# Mutating a minibinder against a Rid family hydrolase

Our target is a Rid family hydrolase from Phenylobacterium sp.

Target sequence: PAGSEMLYVSGITPELVPGAPAATPYGDTKTQTISVLKRIEGILKGQGYGWEDVVMMRVLLVGDPAKGGAMDFAGMMEGYNSIYATLTKKPARITSQVAGLVRPGMYAEIEVQAAKPPPK

Starting binder: DEEEEEEDAFVRALLAIVREARRFAGDERPNVIIVFADEDGKLFRLSISGDDDEEEILRKAREFVRRFRRKNRRFLRRLLERALRR

Folding the sequences together gives this model.
């Protein structure tokens, strides 16, 4: 249909935390998830999209050395729910553990797909 | 050679994203916007119109890959892995 649109946002990684210790420059998984989601929010808004338009979310997590190398799924969910706890439309979400991301100390990377239906 | 191979693989990954979007939409003509961020947070945007034919999509994808690749070689490898799993 005319006016249909899809937005793909590639995997987004977190920003450095000002003043963080050298060993944890991006913070814990919760902090990193929130950082990533804020970056994604800016991209969505810049393209005319909102969180309600997101239909798929792929989350990659790296094991946290402070948790014996286990991925911090609970921390990720806390960050996710800072956005989605109050929303009724939620994306399909796939969460996977990976060996590492582009820089040491990064524990979270998120990719989204969003869609706008054609106008009524 | 290695550089050319990576470019071709990235172009194929971008085409796969466009094709998947068209299947998801249930419509052969959605507009598709693809946004990548480099490590510095700079955004790279590829916009494919529903009116673009395959030649135009390929041309846009190749141009995008040249701009993106200079700073993003490692990230490109991860993108290719995800595209191939799909």
């Amino acid at each position: 249909p005319a006016g249909s649109e899809m937005l793909y946002v590639s995997g987004i990684t977190p920003e450095l935390v000002p003043g963080a210790p050298a060993a944890t420059p991006y913070g814990d998984t919760k902090t990193q998830t929130i950082s990533v989601l804020k970056r994604i929010e800016g991209i969505l808004k810049g393209q005319g999209y909102g969180w309600e338009d997101v239909v798929m979310m792929r989350v990659l997590l790296v094991g946290d050395p402070a948790k014996g190398g286990a991925m911090d799924f609970a921390g990720m969910m806390e960050g996710y729910n800072s956005i989605y706890a109050t929303l009724t439309k939620k994306p399909a979400r796939i969460t996977s553990q990976v060996a590492g991301l582009v820089r040491p100390g990064m524990y979270a990377e998120i990719e989204v797909q969003a869609a706008k239906p054609p106008p009524k | 050679d290695e550089e050319e191979e990576e470019e071709d693989a990235f172009v194929r990954a971008l085409l796969a994203i466009v094709r998947e979007a068209r299947r998801f939409a249930g419509d052969e003509r959605p507009n598709v916007i693809i946004v990548f961020a480099d490590e510095d947070g700079k955004l790279f945007r590829l916009s494919i119109s529903g009116d673009d034919d395959e030649e135009e999509i390929l041309r846009k994808a190749r141009e995008f890959v040249r701009r993106f690749r200079r700073k993003n070689r490692r990230f490109l490898r991860r993108l290719l892995e995800r595209a191939l799993r799909r």

Every structure and outcome here is computed rather than measured, so real binding may differ.

## Trial 1: E20Y, D27Y and F36A

We begin with three binder mutations. E20, in helix 1, grazes target R58 and Q113; loop residue D27 has no lasting contact; and F36, in strand 1, rests on target Y8 and S10.

In our computational screen, the trio is predicted to weaken binding greatly. Y27 reaches target S4, P117 and P118, but Y20 only brushes target Q113, and A36 hardly meets S10. Losing the ring at position 36 may leave a gap, though either tyrosine could share the blame. The starting sequence remains our working design.

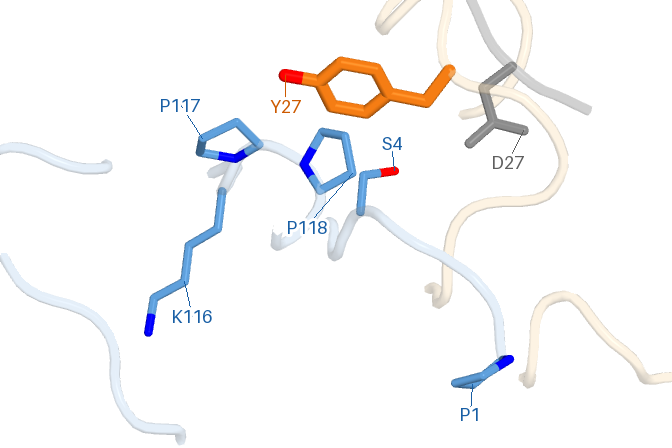
D27Y near target S4, P117 and P118, with the old side chain gray, the new one orange and target residues blue. These views use one predicted model apiece and draw its polar contacts as dashes; the text counts only contacts that most of the models share.

## Trial 2: I33E and E39K

Binder I33, in strand 1, lies against target E5 and L7 while its backbone pairs with target M6 and Y8. Binder loop residue E39 touches target V102 and forms a salt bridge with R103.

Predicted affinity falls far below that of the working design. The binder can no longer be placed reliably, so we have no new contacts to read. Repulsion is plausible at both sites: E33 would face target E5, and K39 target R103.

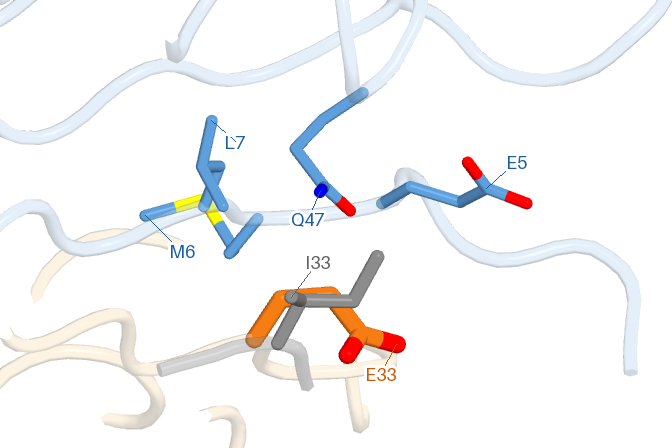
I33E with target E5, M6, L7 and Q47.

## Trial 3: E39D and F75Y

Here we shorten binder E39, the partner of target V102 and R103, and add a hydroxyl to F75 in helix 2, which skims target E109.

The expected effect on binding is about neutral, and we keep neither mutation. D39 holds the salt bridge but leaves target V102. Y75 meets that valine and hydrogen-bonds to the backbone of target G11, while binder R78 engages target L101 and V102. Gains and losses may simply cancel.

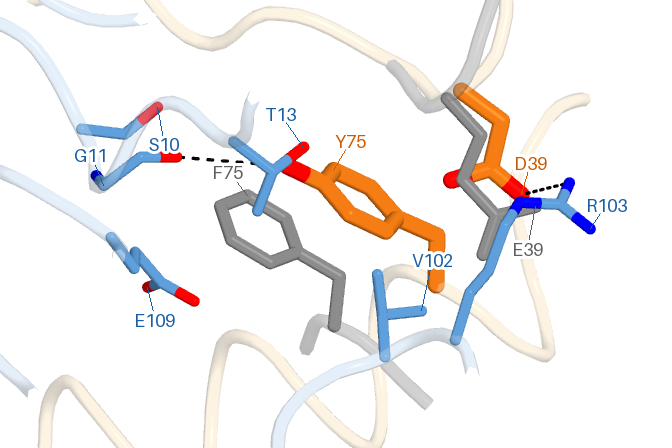
F75Y and E39D with target G11, V102, R103 and E109.

## Trial 4: E20H, D38N and E39R

Now three binder acids go at once. E20 grazes target R58 and Q113, D38 in strand 1 brushes target R39, and E39 pairs with target R103.

Our screen predicts weaker binding. H20 and N38 make only glancing contacts, while the binder's new R39 sits against target R103. Trading a salt bridge for two neighboring positive charges is the likeliest cost, although this trial does not isolate it.

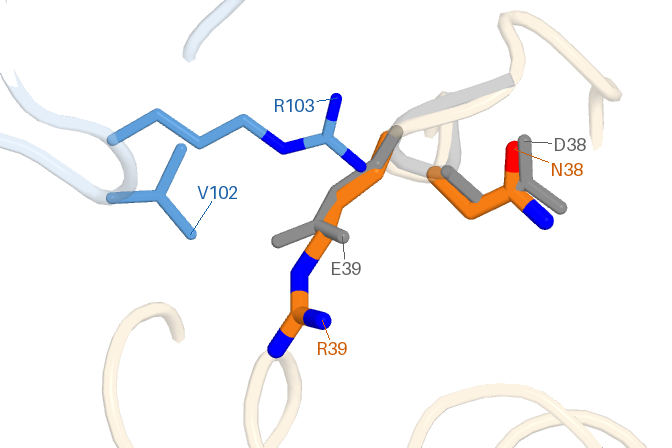
E39R and D38N with target V102 and R103.

## Trial 5: D27L and R45Q

Binder D27 has no steady partner from its loop, whereas R45, in strand 2, hydrogen-bonds to target Q47.

Modelled affinity declines from the working design. L27 finds no partner either, and Q45 preserves the hydrogen bond. Contacts even appear elsewhere, including binder V32 against target M6, so the interface offers no clear explanation.

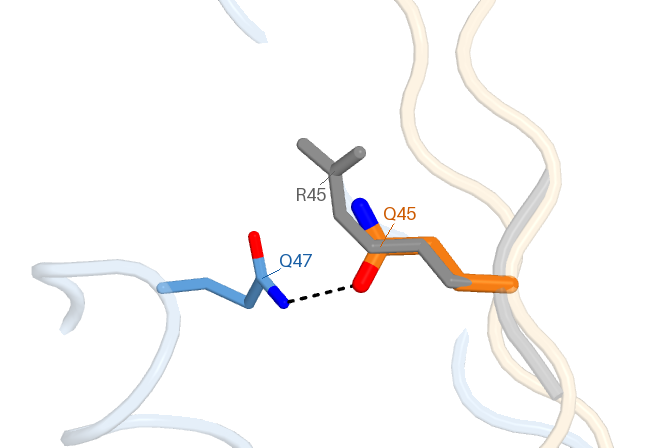
R45Q beside target Q47.

## Trial 6: D27S and N31E

We change the unengaged D27 again, together with binder N31 in strand 1, whose backbone hydrogen-bonds to those of target S4 and M6.

The computed effect on binding is unfavorable. S27 stays free of the target. E31 keeps the backbone pairing but brings a negative charge close to target E5, which suggests that a well-paired strand can still suffer from repelling side chains.

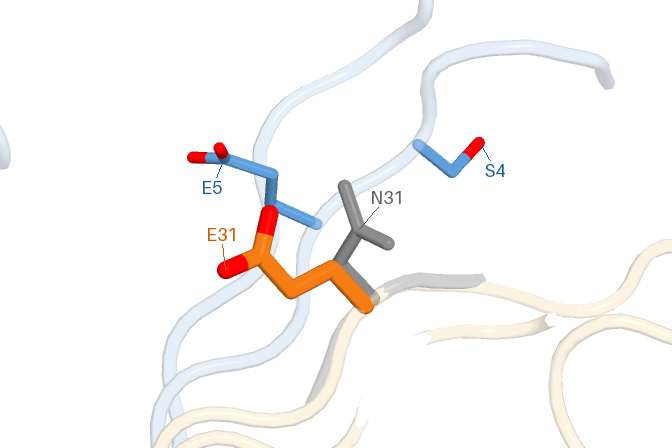
N31E beside target S4 and E5.

## Trial 7: I17L and I33L

These mutations keep size and move a branch point. Binder I17, in helix 1, leans on target Y8, and I33 lies along target E5 and L7.

The pair is predicted to weaken binding. L17 still meets target Y8. L33 keeps its backbone bonds but exchanges target E5 for Q47, and binder R45 loses its hydrogen bond to that glutamine. Isoleucine's β-branched shape generally suits strands, which may matter at position 33.

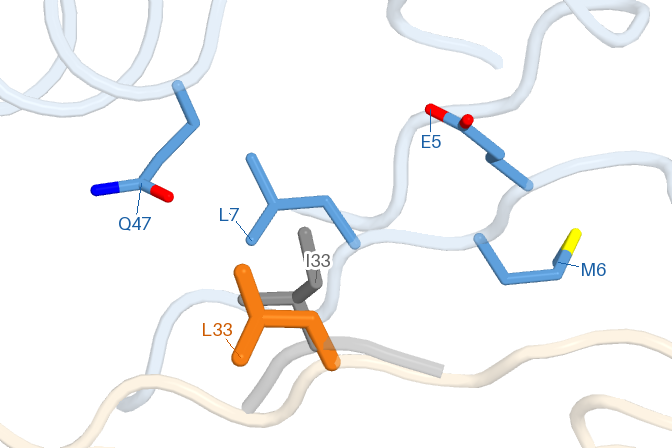
I33L among target E5, M6, L7 and Q47.

## Trial 8: N31D and L43F

Binder N31 pairs with the target backbone at S4 and M6. Binder L43, in strand 2, sits against the target's helical I43.

Expected affinity drops steeply, and no trustworthy bound arrangement emerges. We can only infer the cause: D31 again puts an acid near target E5, and F43 may be too bulky beside the target helix.

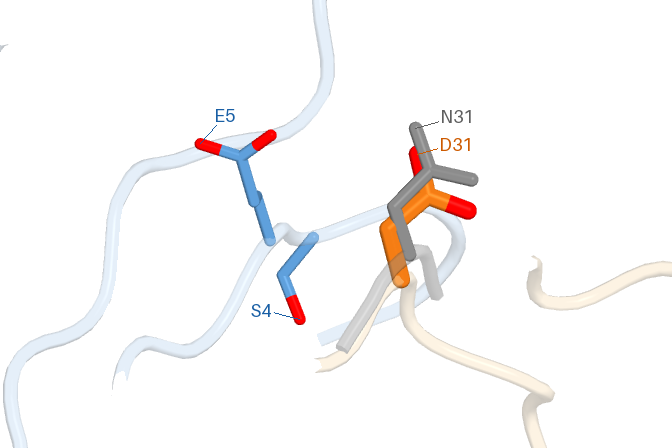
N31D with target S4 and E5.

## Trial 9: F24L and F36A

Next we remove two binder rings. F24, in helix 1, covers target M6 and V55, and F36 covers target Y8 and S10.

The predicted effect on binding is unfavorable. L24 has no lasting hold on the target, and A36 just skims S10. Both smaller side chains probably leave surface uncovered, but we cannot divide the cost between them.

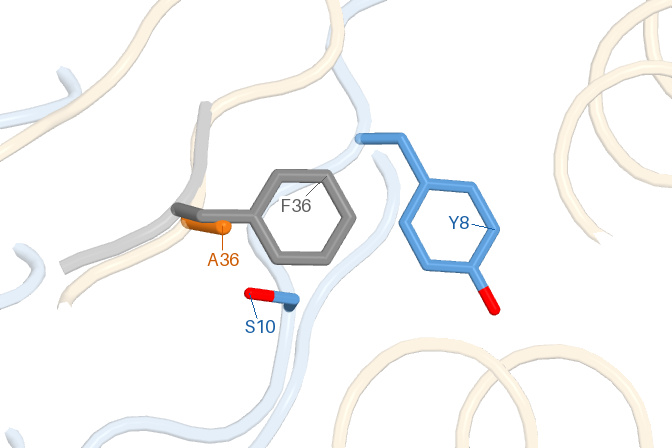
F36A beside target Y8 and S10.

## Trial 10: F36L and F75L

This time leucine replaces binder F36, which rests on target Y8 and S10, and F75, which lightly touches target E109.

In our screen, binding is predicted to weaken. L36 retains target S10 but loses Y8, and L75 makes no steady contact. Every design so far with a smaller residue at position 36 fares worse, hinting that the ring is useful, although it never changes alone.

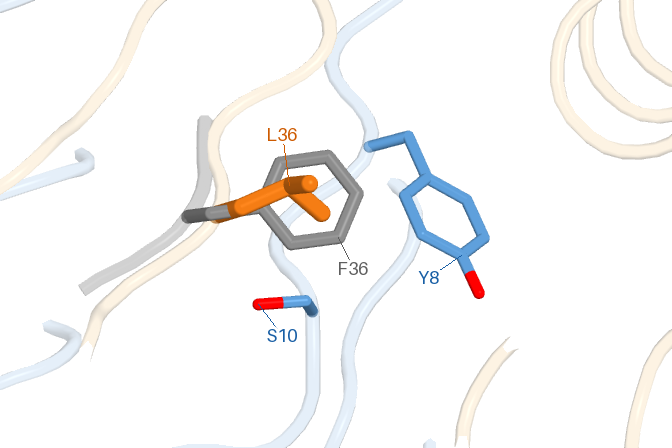
F36L beside target Y8 and S10.

## Trial 11: A21I, F75L and R78D

Binder A21, in helix 1, sits on target M6. In helix 2, F75 and R78 graze target E109 and V102, respectively.

Computed affinity stays about level, so the working design stands. I21 still meets target M6, L75 and D78 are disengaged, and binder R82 picks up target E109. Binder R74 also comes near the similarly charged target R103. Since F75L is tolerated here, F36L looks the likelier culprit in the previous trial.

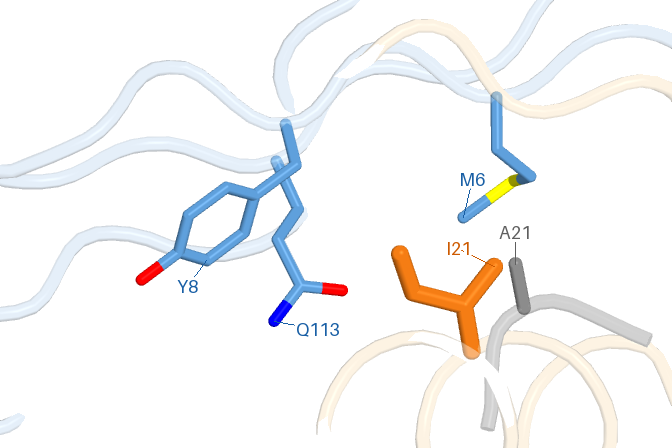
A21I with target M6, Y8 and Q113.

## Trial 12: D1S and R74E

Neither of these binder residues has a steady target contact. D1 is at the amino terminus, and R74 is in helix 2.

The modelled effect on binding is favorable, and both mutations enter the working design. S1 and E74 make no lasting contact either, so direct interactions do not explain the gain. One possibility is that a less positive helix 2 sits more comfortably near target R103.

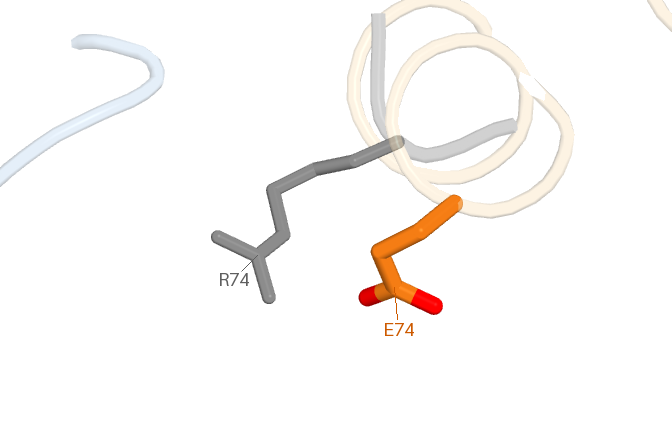
R74E, with the old binder laid onto the new pose and no target residue close enough to draw.

## Trial 13: K60R and F68Y

We stay in binder helix 2 for two conservative mutations, at positions with no regular target partner.

Our screen predicts much weaker binding. R60 and Y68 remain off the interface, yet binder F36 loses target Y8, and F75 loses the contact with target V102 that it makes in the working design. A shift in the binder's own packing might be responsible.

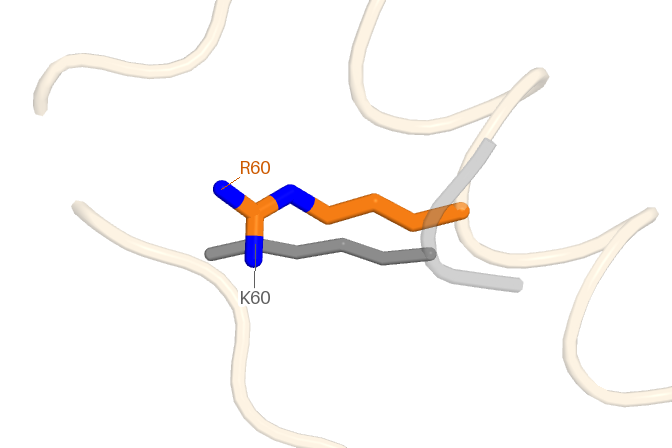
K60R, with no target residue near enough to show.

## Trial 14: I17K and R78H

Binder I17 leans on target Y8. Binder R78 now rests on target V102, close to the positive charge of R103.

Predicted affinity declines from the working design. K17 keeps target Y8 and adds a salt bridge to E111, and H78 keeps target V102, but binder F36 loses target Y8. The salt bridge may not repay the cost of bringing a charge into a nonpolar contact.

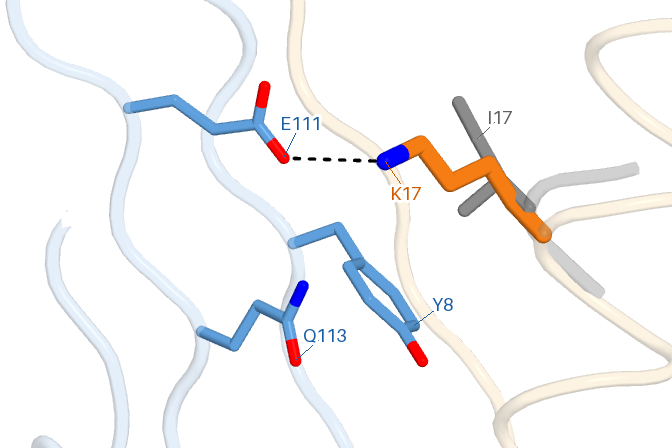
I17K with target Y8, E111 and Q113.

## Trial 15: P30A, L43V and L79F

Binder P30, in the loop before strand 1, touches target S4. Binder L43 meets target I43, and L79, in helix 2, has no steady partner.

The expected effect on binding is favorable, and we carry all three forward. The new side chains touch only lightly: A30 on target S4, V43 on target I43 and F79 on target Y8. However, binder D27 now hydrogen-bonds to both the backbone and side chain of target S4. Removing proline may let the loop settle, though no single mutation can claim the gain.

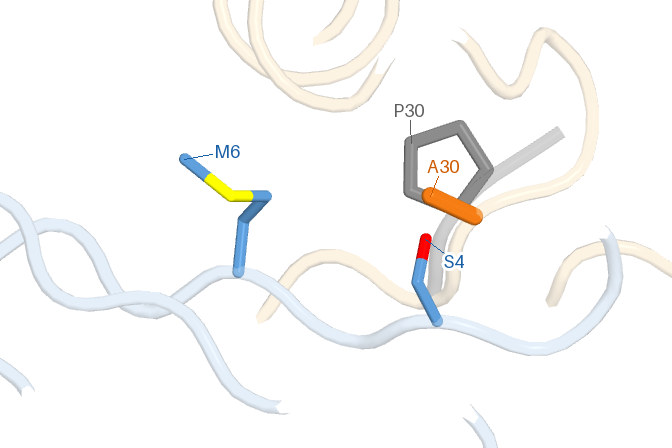
P30A beside target S4 and M6.

## Trial 16: A16K and R78H

Binder A16, in helix 1, is unengaged. In the current working design, R78 lies on target L101 and V102 and hydrogen-bonds to the L101 backbone.

The pair is predicted to strengthen binding and joins the working design. K16 has no steady target contact, while H78 rests on target L101 and hydrogen-bonds to E109. Binder E74 gains a salt bridge to target R103, and F75 regains target V102. Meanwhile, binder F36 loses target Y8, and R82 its salt bridge to target E109.

A compact, mostly neutral histidine may suit this patch. R78H also appears in the unfavorable trial 14, so its companion mutation or the surrounding design presumably matters.

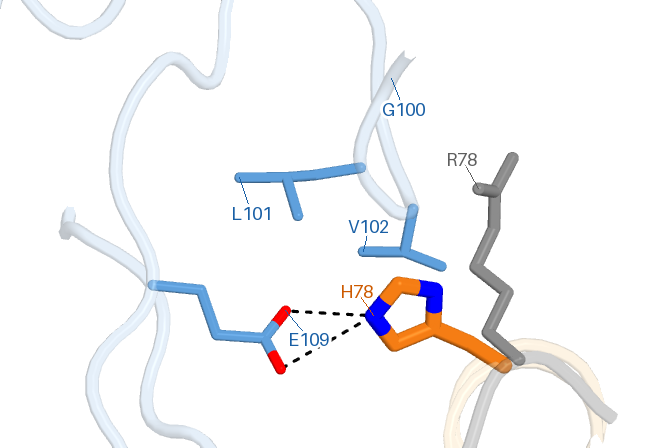
R78H among target G100, L101, V102 and E109.

## Trial 17: A30N and F79L

Binder A30 now sits against target S4, and F79 against target Y8. We make the first polar and return the second to leucine.

Modelled affinity falls sharply from the working design. N30 still touches target S4, but L79 meets target G11 instead of Y8. Binder E74 loses its salt bridge, H78 its hydrogen bond, and D27 its packing against target S4. The ring may help position helix 2, although A30N could also contribute.

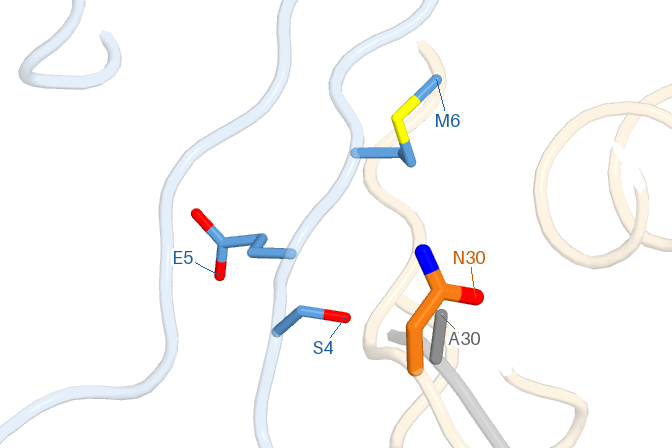
A30N with target S4, E5 and M6.

## The design with D1S, A16K, P30A, L43V, R74E, R78H and L79F

Our best design comes from trial 16. It is predicted to bind far better than the start, with a confidently modelled interface.

Final binder: SEEEEEEDAFVRALLKIVREARRFAGDERANVIIVFADEDGKVFRLSISGDDDEEEILRKAREFVRRFRRKNREFLRHFLERALRR

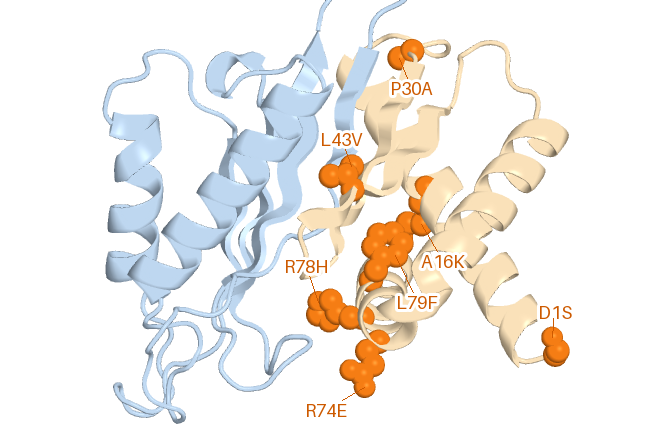
The final complex, with the target pale blue, the binder pale orange and side chains that differ from the start as orange spheres.

So what does this target want? The predictions favor a binder strand whose residues 31, 33 and 35 pair with the target backbone from S4 to S10. They favor keeping neutral N31, β-branched I33 and aromatic F36. Helix 1 supplies nonpolar cover, with I17 on target Y8, and A21 and F24 on target M6. In the preferred loop, a small A30 accompanies a D27 that hydrogen-bonds to target S4.

Around target R103, the predictions favor acids at binder positions 39 and 74. Helix 2 does best with H78 against target L101 and E109, and an aromatic F79 on target Y8.

They argue against acids at binder positions 31 and 33, positive charges at 17 and 39, and smaller side chains at 24, 36 and 79. Because every trial combines mutations, each of these preferences remains an inference.